Antibody Fv variants against an ACT domain-containing protein

An arginine on a strand of the target, an ACT domain-containing protein from Alphaproteobacteria, is the hub of this site. The starting antibody Fv meets it with acidic side chains from the heavy chain and aromatic rings from the light chain. All structures and binding effects described here come from computed models of the complex, not from measurement.

Target: MVLRGNTRTRFSVLAEYEPSTLSRVLELFSIRGQNCDSVSARKTEEGFQWIELDCSDVDDHGASVLLNKVRQIVTVKSARIETLVLRHQKLAA

Starting design: VH: EVQLVQSGAEVKKPGSSVKVSCKASGGSSSIAEYSWVRQAPGQGLEWMGGIDPVDGRTNYAQKFQGRVTITADESTSTAYMELSSLRSEDTAVYYCARDPQSVKKPEYSWGQGTLVTVSS VL: NFMLTQPHSVSESPGKTVTISCTRSSGNTDPLRIYWYQQRPGSAPTTVIYRNDYLPSGVPDRFSGSIDSSSNSASLTISGLKTEDEADYYCQSWDFLNRVWVFGGGTKLTVL

Predicted structure:
């Protein structure tokens, strides 16, 4: 349970700076019906695109499938997932 | 907790190959990455390469590209590192390490190390 | 590839607080994601900090990690220093561009 476990799964993606990459990534999540709590994308100083997608309800199998498919996008140079532990939830002050 | 147990020490001649095994126990995530890290006597830790057992993708440090092969056998929960064309400077302790990319178990684990001695 | 720079050695007395730095060279393609390992002489490394500031089970809470994105650096802090904390400490991070792990050169902590 995400709220009681205080965790999120973050997909971190480095890609070539091209207009289609973000939409292709978002489409993969949409096709699987996977909601993201937040999505961000920025251009790096080196001219690449950095994308982060945070999900609170993905399981290990779903995360593995999504990671593998994101890595297959030709413009994606690398991608990883990690567990974020949200210490002292802001809403439960 | 995942525990990593490595194969025993080896003595090798220059020009030969060595293959070190690393068996994981204790229920691992399907998305964990296994890495091989070596440490020459009196030196720091040096990453050699790694494998994601889910899709078999490997990444190697440029220094070892062409000499190192990392594989995994999911059925036995065992990763392997083979280093070919051994030289005396390859004398080191070789560690396996597990980097969990799991949503539930973020703990990084290390094997006990395997001493490989390369001497003529 | 980026580099991770650590001081070669630090020393401090029992009961005091020590901080070990880890500075990532230029190339800020990705946010800092720093791991810290402790290696006692003759032993395999063990993880003391996972992902900047997560403390694995079994690691005393006098160990803590932090990052400073503005200086592109991370810190391992050990309070209430004990003689058993004498060890080598390494930082490590993933290089997303080159798809490799990078280790710092290591810091020898001496407890006097």
């Amino acid at each position: 349970m995400v709220l009681r476990g205080n965790t999120r799964t973050r997909f971190s993606v480095l890609a070539e700076y091209e207009p289609s990459t973000l939409s292709r990534v978002l489409e993969l999540f949409s096709i699987r019906g996977q909601n993201c709590d937040s999505v961000s994308a920025r251009k790096t100083e080196e001219g690449f695109q950095w994308i982060e997608l945070d999900c609170s309800d993905v399981d290990d199998h779903g995360a593995s499938v999504l990671l593998n498919k994101v890595r297959q996008i030709v413009t994606v140079k690398s991608a990883r997932i990690e567990t974020l532990v949200l210490r002292h939830q802001k809403l439960a002050a | 907790e995942v525990q990593l147990v490595q194969s025993g020490a080896e003595v090798k001649k220059p020009g030969s190959s060595v293959k070190v095994s690393c068996k994981a126990s204790g229920g691992s995530s399907s998305i964990a990455e296994y890495s091989w890290v070596r440490q020459a006597p009196g030196q720091g830790l040096e990453w050699m390469g790694g494998i994601d057992p889910v899709d078999g993708r490997t990444n190697y440090a440029q220094k070892f590209q062409g000499r190192v092969t990392i594989t995994a056998d999911e059925s036995t929960s065992t990763a392997y590192m083979e280093l070919s064309s051994l030289r005396s400077e390859d004398t080191a302790v070789y560690y396996c390490a597990r980097d969990p990319q799991s949503v539930k178990k973020p703990e990084y684990s290390w094997g006990q190390g395997t001493l490989v001695t390369v001497s003529s | 590839n980026f580099m991770l720079t650590q001081p070669h050695s630090v020393s401090e007395s029992p009961g005091k607080t020590v901080t070990i730095s880890c500075t990532r060279s230029s190339g800020n393609t990705d946010p800092l994601r720093i791991y810290w390992y402790q290696q006692r002489p003759g032993s395999a490394p063990t993880t003391v900090i996972y992902r900047n500031d997560y403390l694995p089970s079994g690691v005393p809470d006098r160990f803590s990690g932090s990052i400073d994105s503005s200086s592109n650096s991370a810190s391992l802090t050990i309070s209430g220093l004990k003689t058993e904390d004498e060890a080598d400490y390494y930082c490590q991070s993933w290089d997303f561009l080159n798809r490799v792990w990078v280790f710092g050169g290591g810091t020898k902590l001496t407890v006097l």

Numbering is sequential along each chain, not by an antibody scheme. Binder residues are marked heavy-chain or light-chain, and unmarked residues are the target's. The hub arginine is R80, which forms salt bridges with heavy-chain E33 and D99 and lies against light-chain W94, F96 and W101. Each variant is built on and compared with the reference, the best design so far.

The first swap is light-chain W94F in CDR-L3, and here it raises predicted binding sharply. Both rings rest on R80. Elsewhere, light-chain D53 gains a backbone hydrogen bond to R87, heavy-chain R57 no longer sits near the like-charged R71, and heavy-chain V103 loses a backbone hydrogen bond to T83. The smaller ring may let the interface settle better around the arginine. This variant becomes the reference.

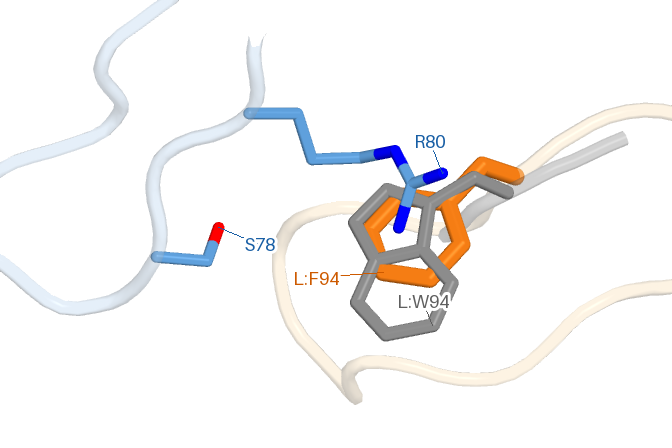
Light-chain W94F beside S78 and R80, with the old side chain gray, the new one orange and target residues blue. Throughout, dashed lines are the polar contacts of just the one model drawn; the description keeps to bonds found in a majority of the models.

The CDR-L3 swap light-chain F96L greatly weakens predicted binding to the target. Leucine keeps the contacts with S12, L14, W50, S78 and R80 and adds A79, although light-chain D53 loses its bond to R87. With so little change in neighbors, the likely difference is fit: a broad, flat ring may cover this strand surface better than a branched chain. Phenylalanine stays.

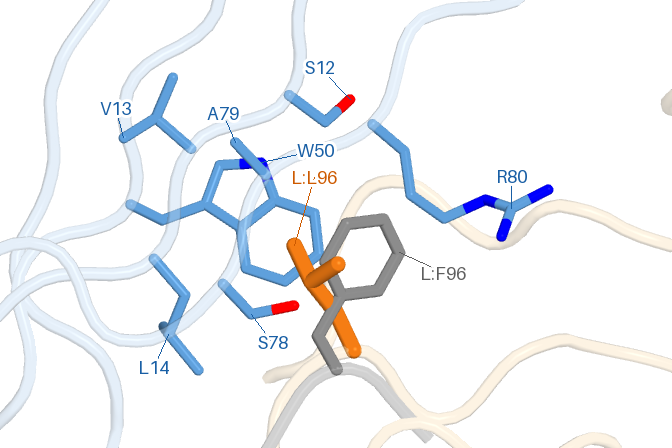
Light-chain F96L among S12, L14, W50, S78, A79 and R80.

Our model suggests that light-chain Y54N, in CDR-L2, hinders recognition of the target. Tyrosine lies against V85, whereas asparagine hardly reaches it, and heavy-chain P106 loses contact with T83. A short polar amide is probably a poor partner for valine. The swap is dropped.

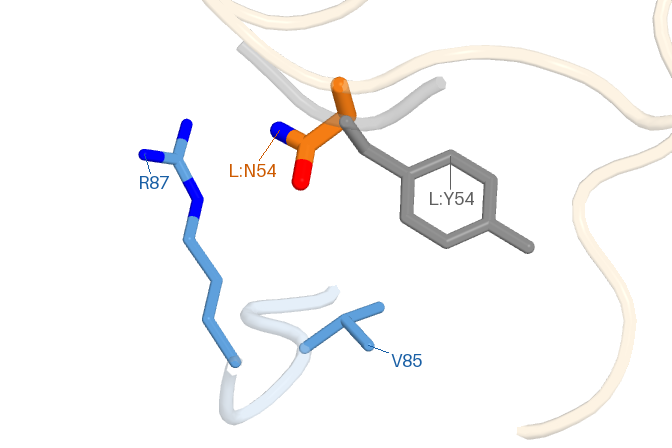
Light-chain Y54N near V85 and R87.

Carrying heavy-chain V103R in CDR-H3, the modelled complex appears about as stable as the reference. Valine nestles against T9, V58, D59 and D60, with a backbone hydrogen bond to D60. Arginine instead hydrogen-bonds to T9 and the V58 backbone, but brings its charge close to R4. The gains and costs may cancel, and valine is retained.

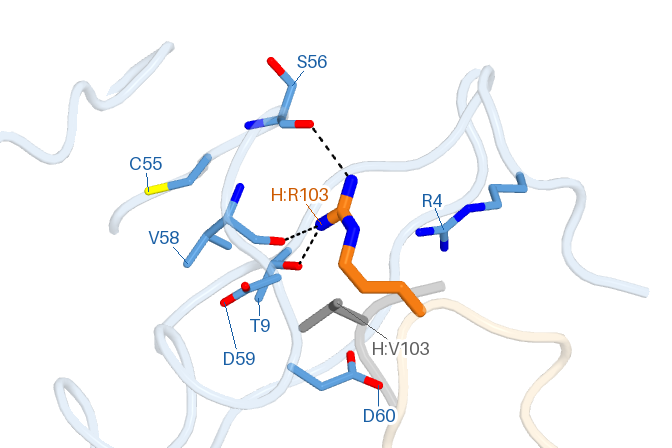
Heavy-chain V103R with R4, T9, V58, D59 and D60.

Here heavy-chain K104T, also in CDR-H3, keeps predicted binding roughly steady. Lysine only grazes D60 and T83, and threonine only D60, so neither seems to contribute much. The salt bridge from heavy-chain D99 to R80 disappears without an evident net cost. The reference is unchanged.

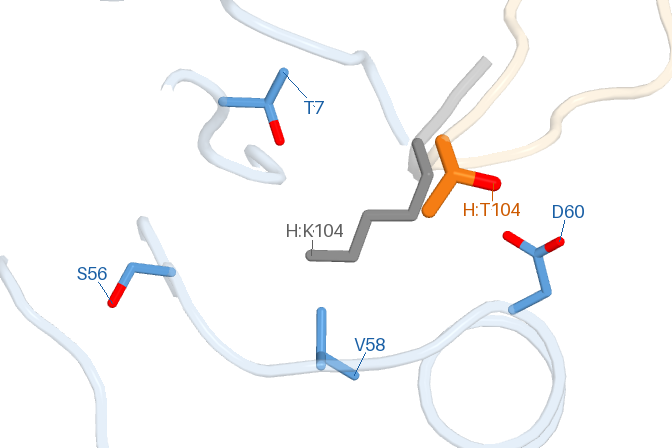
Heavy-chain K104T near T7, S56, V58 and D60.

Paired swaps in CDR-L2 and CDR-L3, light-chain L55D and F96I, greatly weaken predicted binding. In the reference, the leucine brushes R87 and the phenylalanine covers the patch around L14 and W50. The variant cannot be placed reliably on the target, so its contacts are unknown. Losing the ring is a plausible cause, given the earlier leucine result, but the aspartate may contribute too. Neither swap is kept.

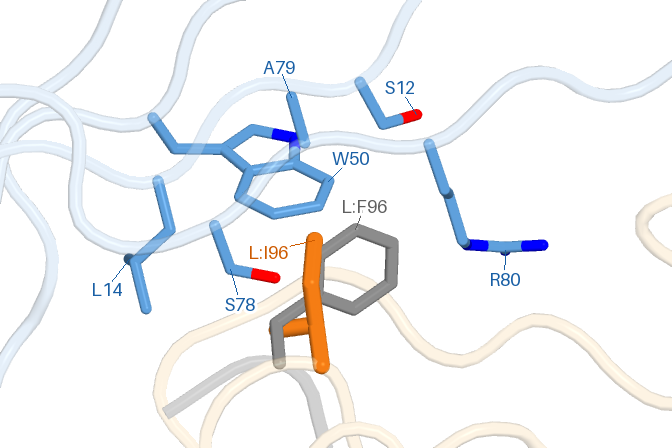
Light-chain F96I with S12, L14, W50, S78, A79 and R80.

Our model suggests that light-chain R99E, in CDR-L3, enhances recognition of the target. Glutamate gives up arginine's hydrogen bond to the K77 backbone but still leans on S78. A negative charge plausibly suits the neighborhood of K77 better than a positive one. Elsewhere, light-chain R51 gains a hydrogen bond to the T83 backbone and heavy-chain P106 meets V2, though heavy-chain R57 is again near R71. This variant becomes the reference.

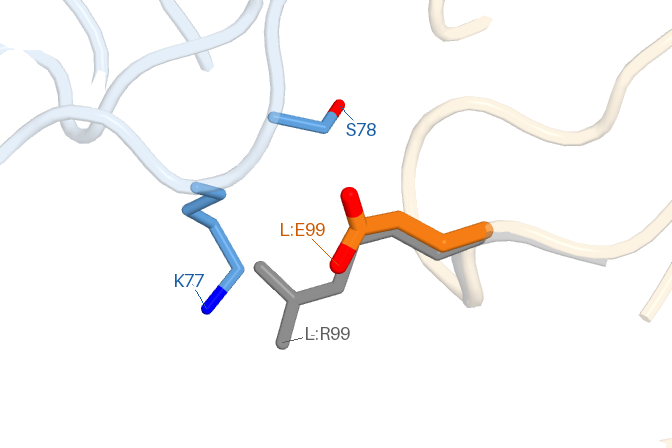
Light-chain R99E beside K77 and S78.

Carrying heavy-chain V103T and light-chain F96L, the modelled complex appears less stable than the reference. Threonine adds hydrogen bonds to T7, V58 and D60, while heavy-chain S102 loses its own to D60. Leucine again touches all of phenylalanine's neighbors. Since it fares badly alone, it is the likelier cause, but threonine's effect is not isolated. Both swaps are dropped.

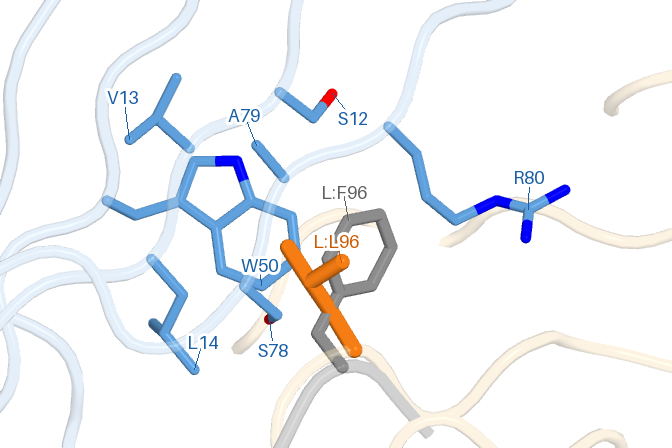
Light-chain F96L against S12, L14, W50, S78, A79 and R80.

Here light-chain E99G lowers predicted binding. Glycine has no side chain to lay against S78 and makes no lasting contact with the target. New contacts elsewhere, including those of light-chain T29 with R42 and T44, do not make up the difference. Lost packing, lost charge or a looser CDR-L3 could each contribute. Glutamate stays.

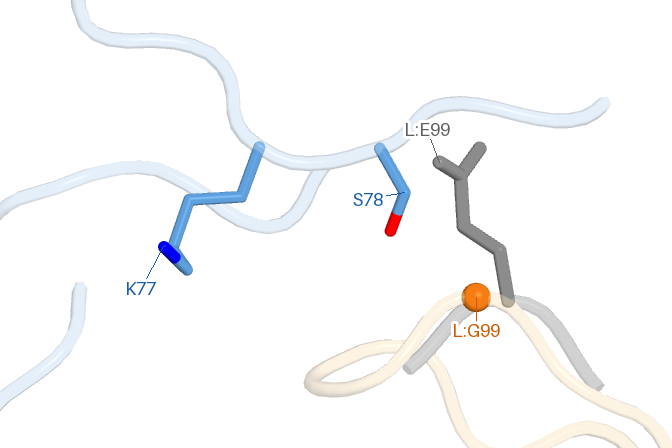
Light-chain E99G beside K77 and S78.

The CDR-L1 and CDR-L3 swaps light-chain G27A and E99D together weaken predicted binding. Alanine, like glycine, only skims E46. Aspartate keeps the negative charge but, being one carbon shorter, scarcely reaches S78, and light-chain R51 no longer packs against T83. This suggests that reach matters as well as charge, although the two swaps cannot be separated. Neither is carried forward.

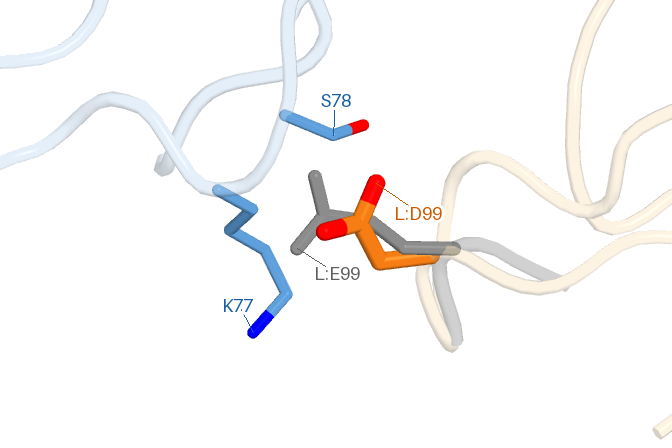
Light-chain E99D beside K77 and S78.

Our model suggests that heavy-chain V54W and light-chain R33Y together enhance recognition of the target. In CDR-H2, valine touches S64, L67 and N68 on the helix, while tryptophan spans A63, S64 and L67 and reaches I81 on the strand. In CDR-L1, tyrosine trades arginine's salt bridge with E82 for hydrogen bonds to both R80 and E82. Heavy-chain P106 also gains contact with V85, and light-chain Y50 with L84. Wider nonpolar cover and a hydroxyl able to partner either charge may both help, but neither swap can be credited alone. The variant with both becomes the reference.

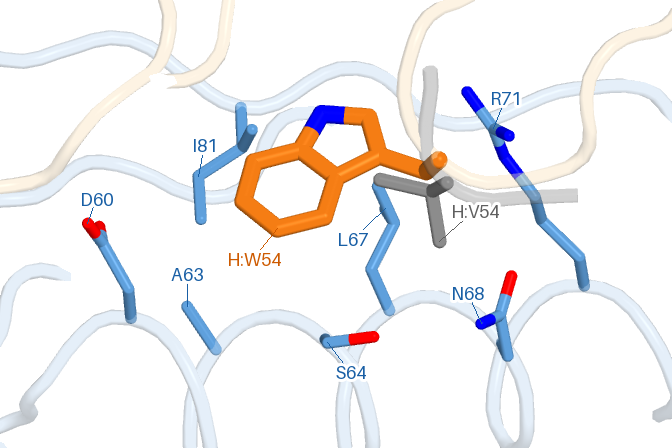
Heavy-chain V54W among A63, S64, L67, N68 and I81.

Carrying heavy-chain D55K in CDR-H2, the modelled complex appears far less stable than the reference. Aspartate forms a salt bridge with R71, whereas lysine merely brushes Q72. Heavy-chain W54 loses I81, and the recently gained contacts with V85 and L84 go too. Reversing the charge beside R71 probably replaces attraction with repulsion and shifts the binder. Aspartate stays.

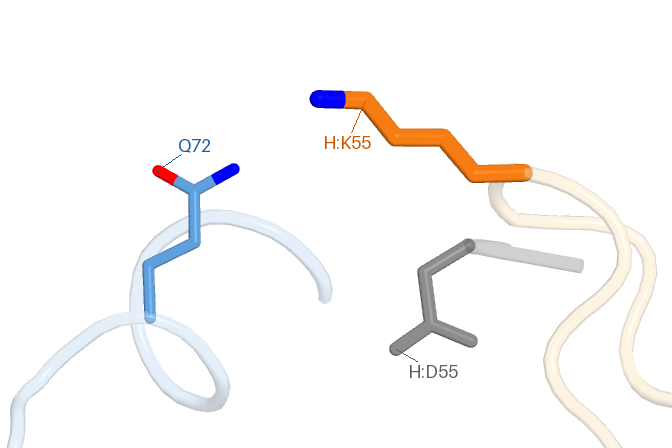
Heavy-chain D55K near Q72, with the old binder laid onto the new pose.

Here heavy-chain I31L, in CDR-H1, leaves predicted binding about level. Isoleucine rests on D60, while leucine finds no consistent partner, which suggests that this contact adds little. The swap is not adopted.

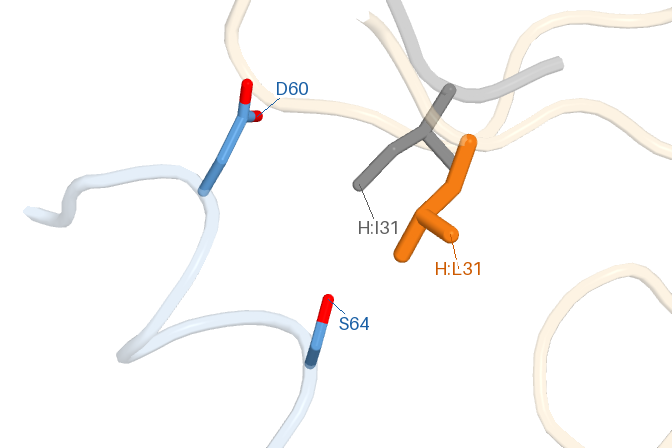
Heavy-chain I31L near D60 and S64.

The CDR-L1 swap light-chain D30E weakens predicted binding to the target. Aspartate only grazes L14 and T44, and the longer glutamate reaches W50. However, light-chain Y33 loses its hydrogen bonds to R80 and E82, and light-chain Y50 loses L84. The extra length seems to disturb neighboring interactions worth more than the new contact. The reference stands.

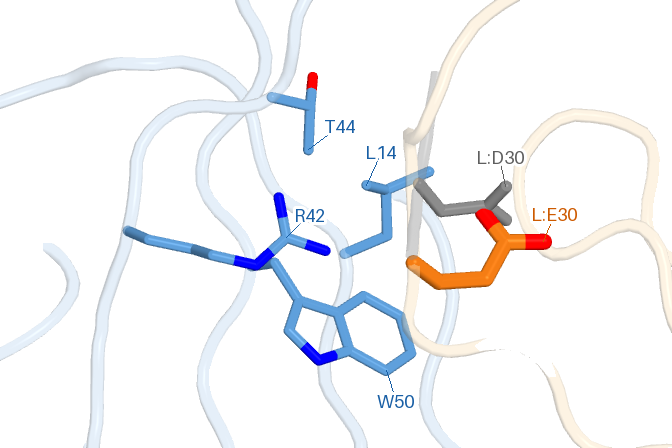
Light-chain D30E with L14, R42, T44 and W50.

Our model suggests that light-chain T29K, also in CDR-L1, has little effect on recognition of the target. Threonine sits at the fringe of T44 and E46, while lysine forms a salt bridge with E45 and lies along E46. An ion pair at the edge of an interface may gain little over contact with water. Threonine is retained.

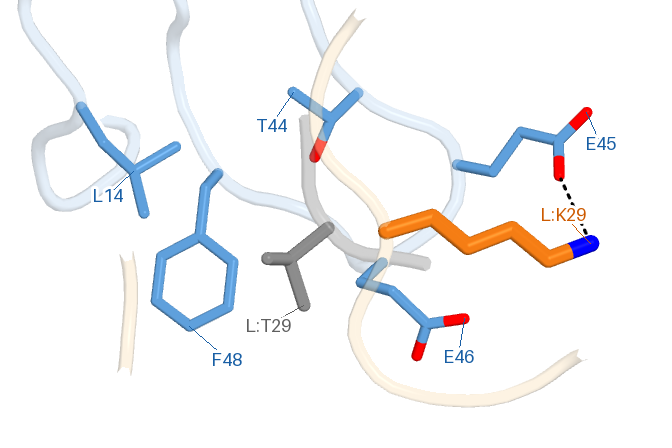
Light-chain T29K near T44, E45, E46 and F48.

The best design overall carries light-chain W94F, R99E and R33Y together with heavy-chain V54W. It is predicted to bind far better than the starting design, and its interface is modelled with confidence.

Final design: VH: EVQLVQSGAEVKKPGSSVKVSCKASGGSSSIAEYSWVRQAPGQGLEWMGGIDPWDGRTNYAQKFQGRVTITADESTSTAYMELSSLRSEDTAVYYCARDPQSVKKPEYSWGQGTLVTVSS VL: NFMLTQPHSVSESPGKTVTISCTRSSGNTDPLYIYWYQQRPGSAPTTVIYRNDYLPSGVPDRFSGSIDSSSNSASLTISGLKTEDEADYYCQSFDFLNEVWVFGGGTKLTVL

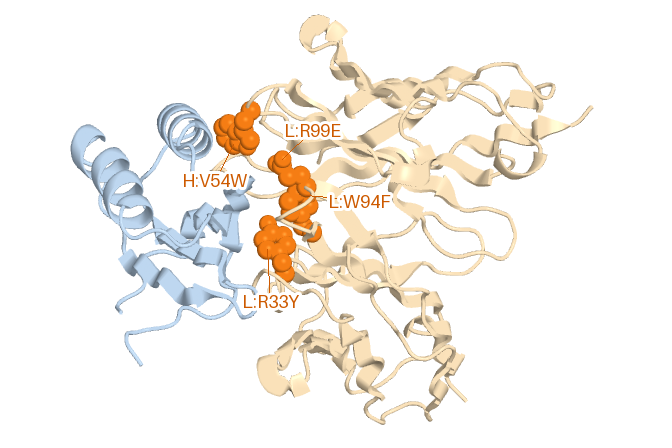
The whole final complex, with the target pale blue, the binder pale orange and side chains that differ from the start as orange spheres.

The predictions favor a binder that surrounds R80 with rings and acids: light-chain F94, F96 and W101, with heavy-chain E33 and D99. Phenylalanine is preferred to tryptophan at light-chain 94, and to leucine at light-chain 96, where it also covers L14 and W50. Light-chain 54 is better served by tyrosine than asparagine against V85, and light-chain 99 by a glutamate long enough to reach S78. On the helix, R71 favors an acidic partner at heavy-chain 55. Tryptophan at heavy-chain 54 and tyrosine at light-chain 33 are favored as a pair.

The single swaps tried at heavy-chain 31, 103 and 104 and light-chain 29 make little predicted difference, even when they add contacts. The changes to avoid, by these predictions, are a positive charge at heavy-chain 55, an aliphatic side chain at light-chain 96, shorter side chains at light-chain 54 and 99, and a longer acid at light-chain 30.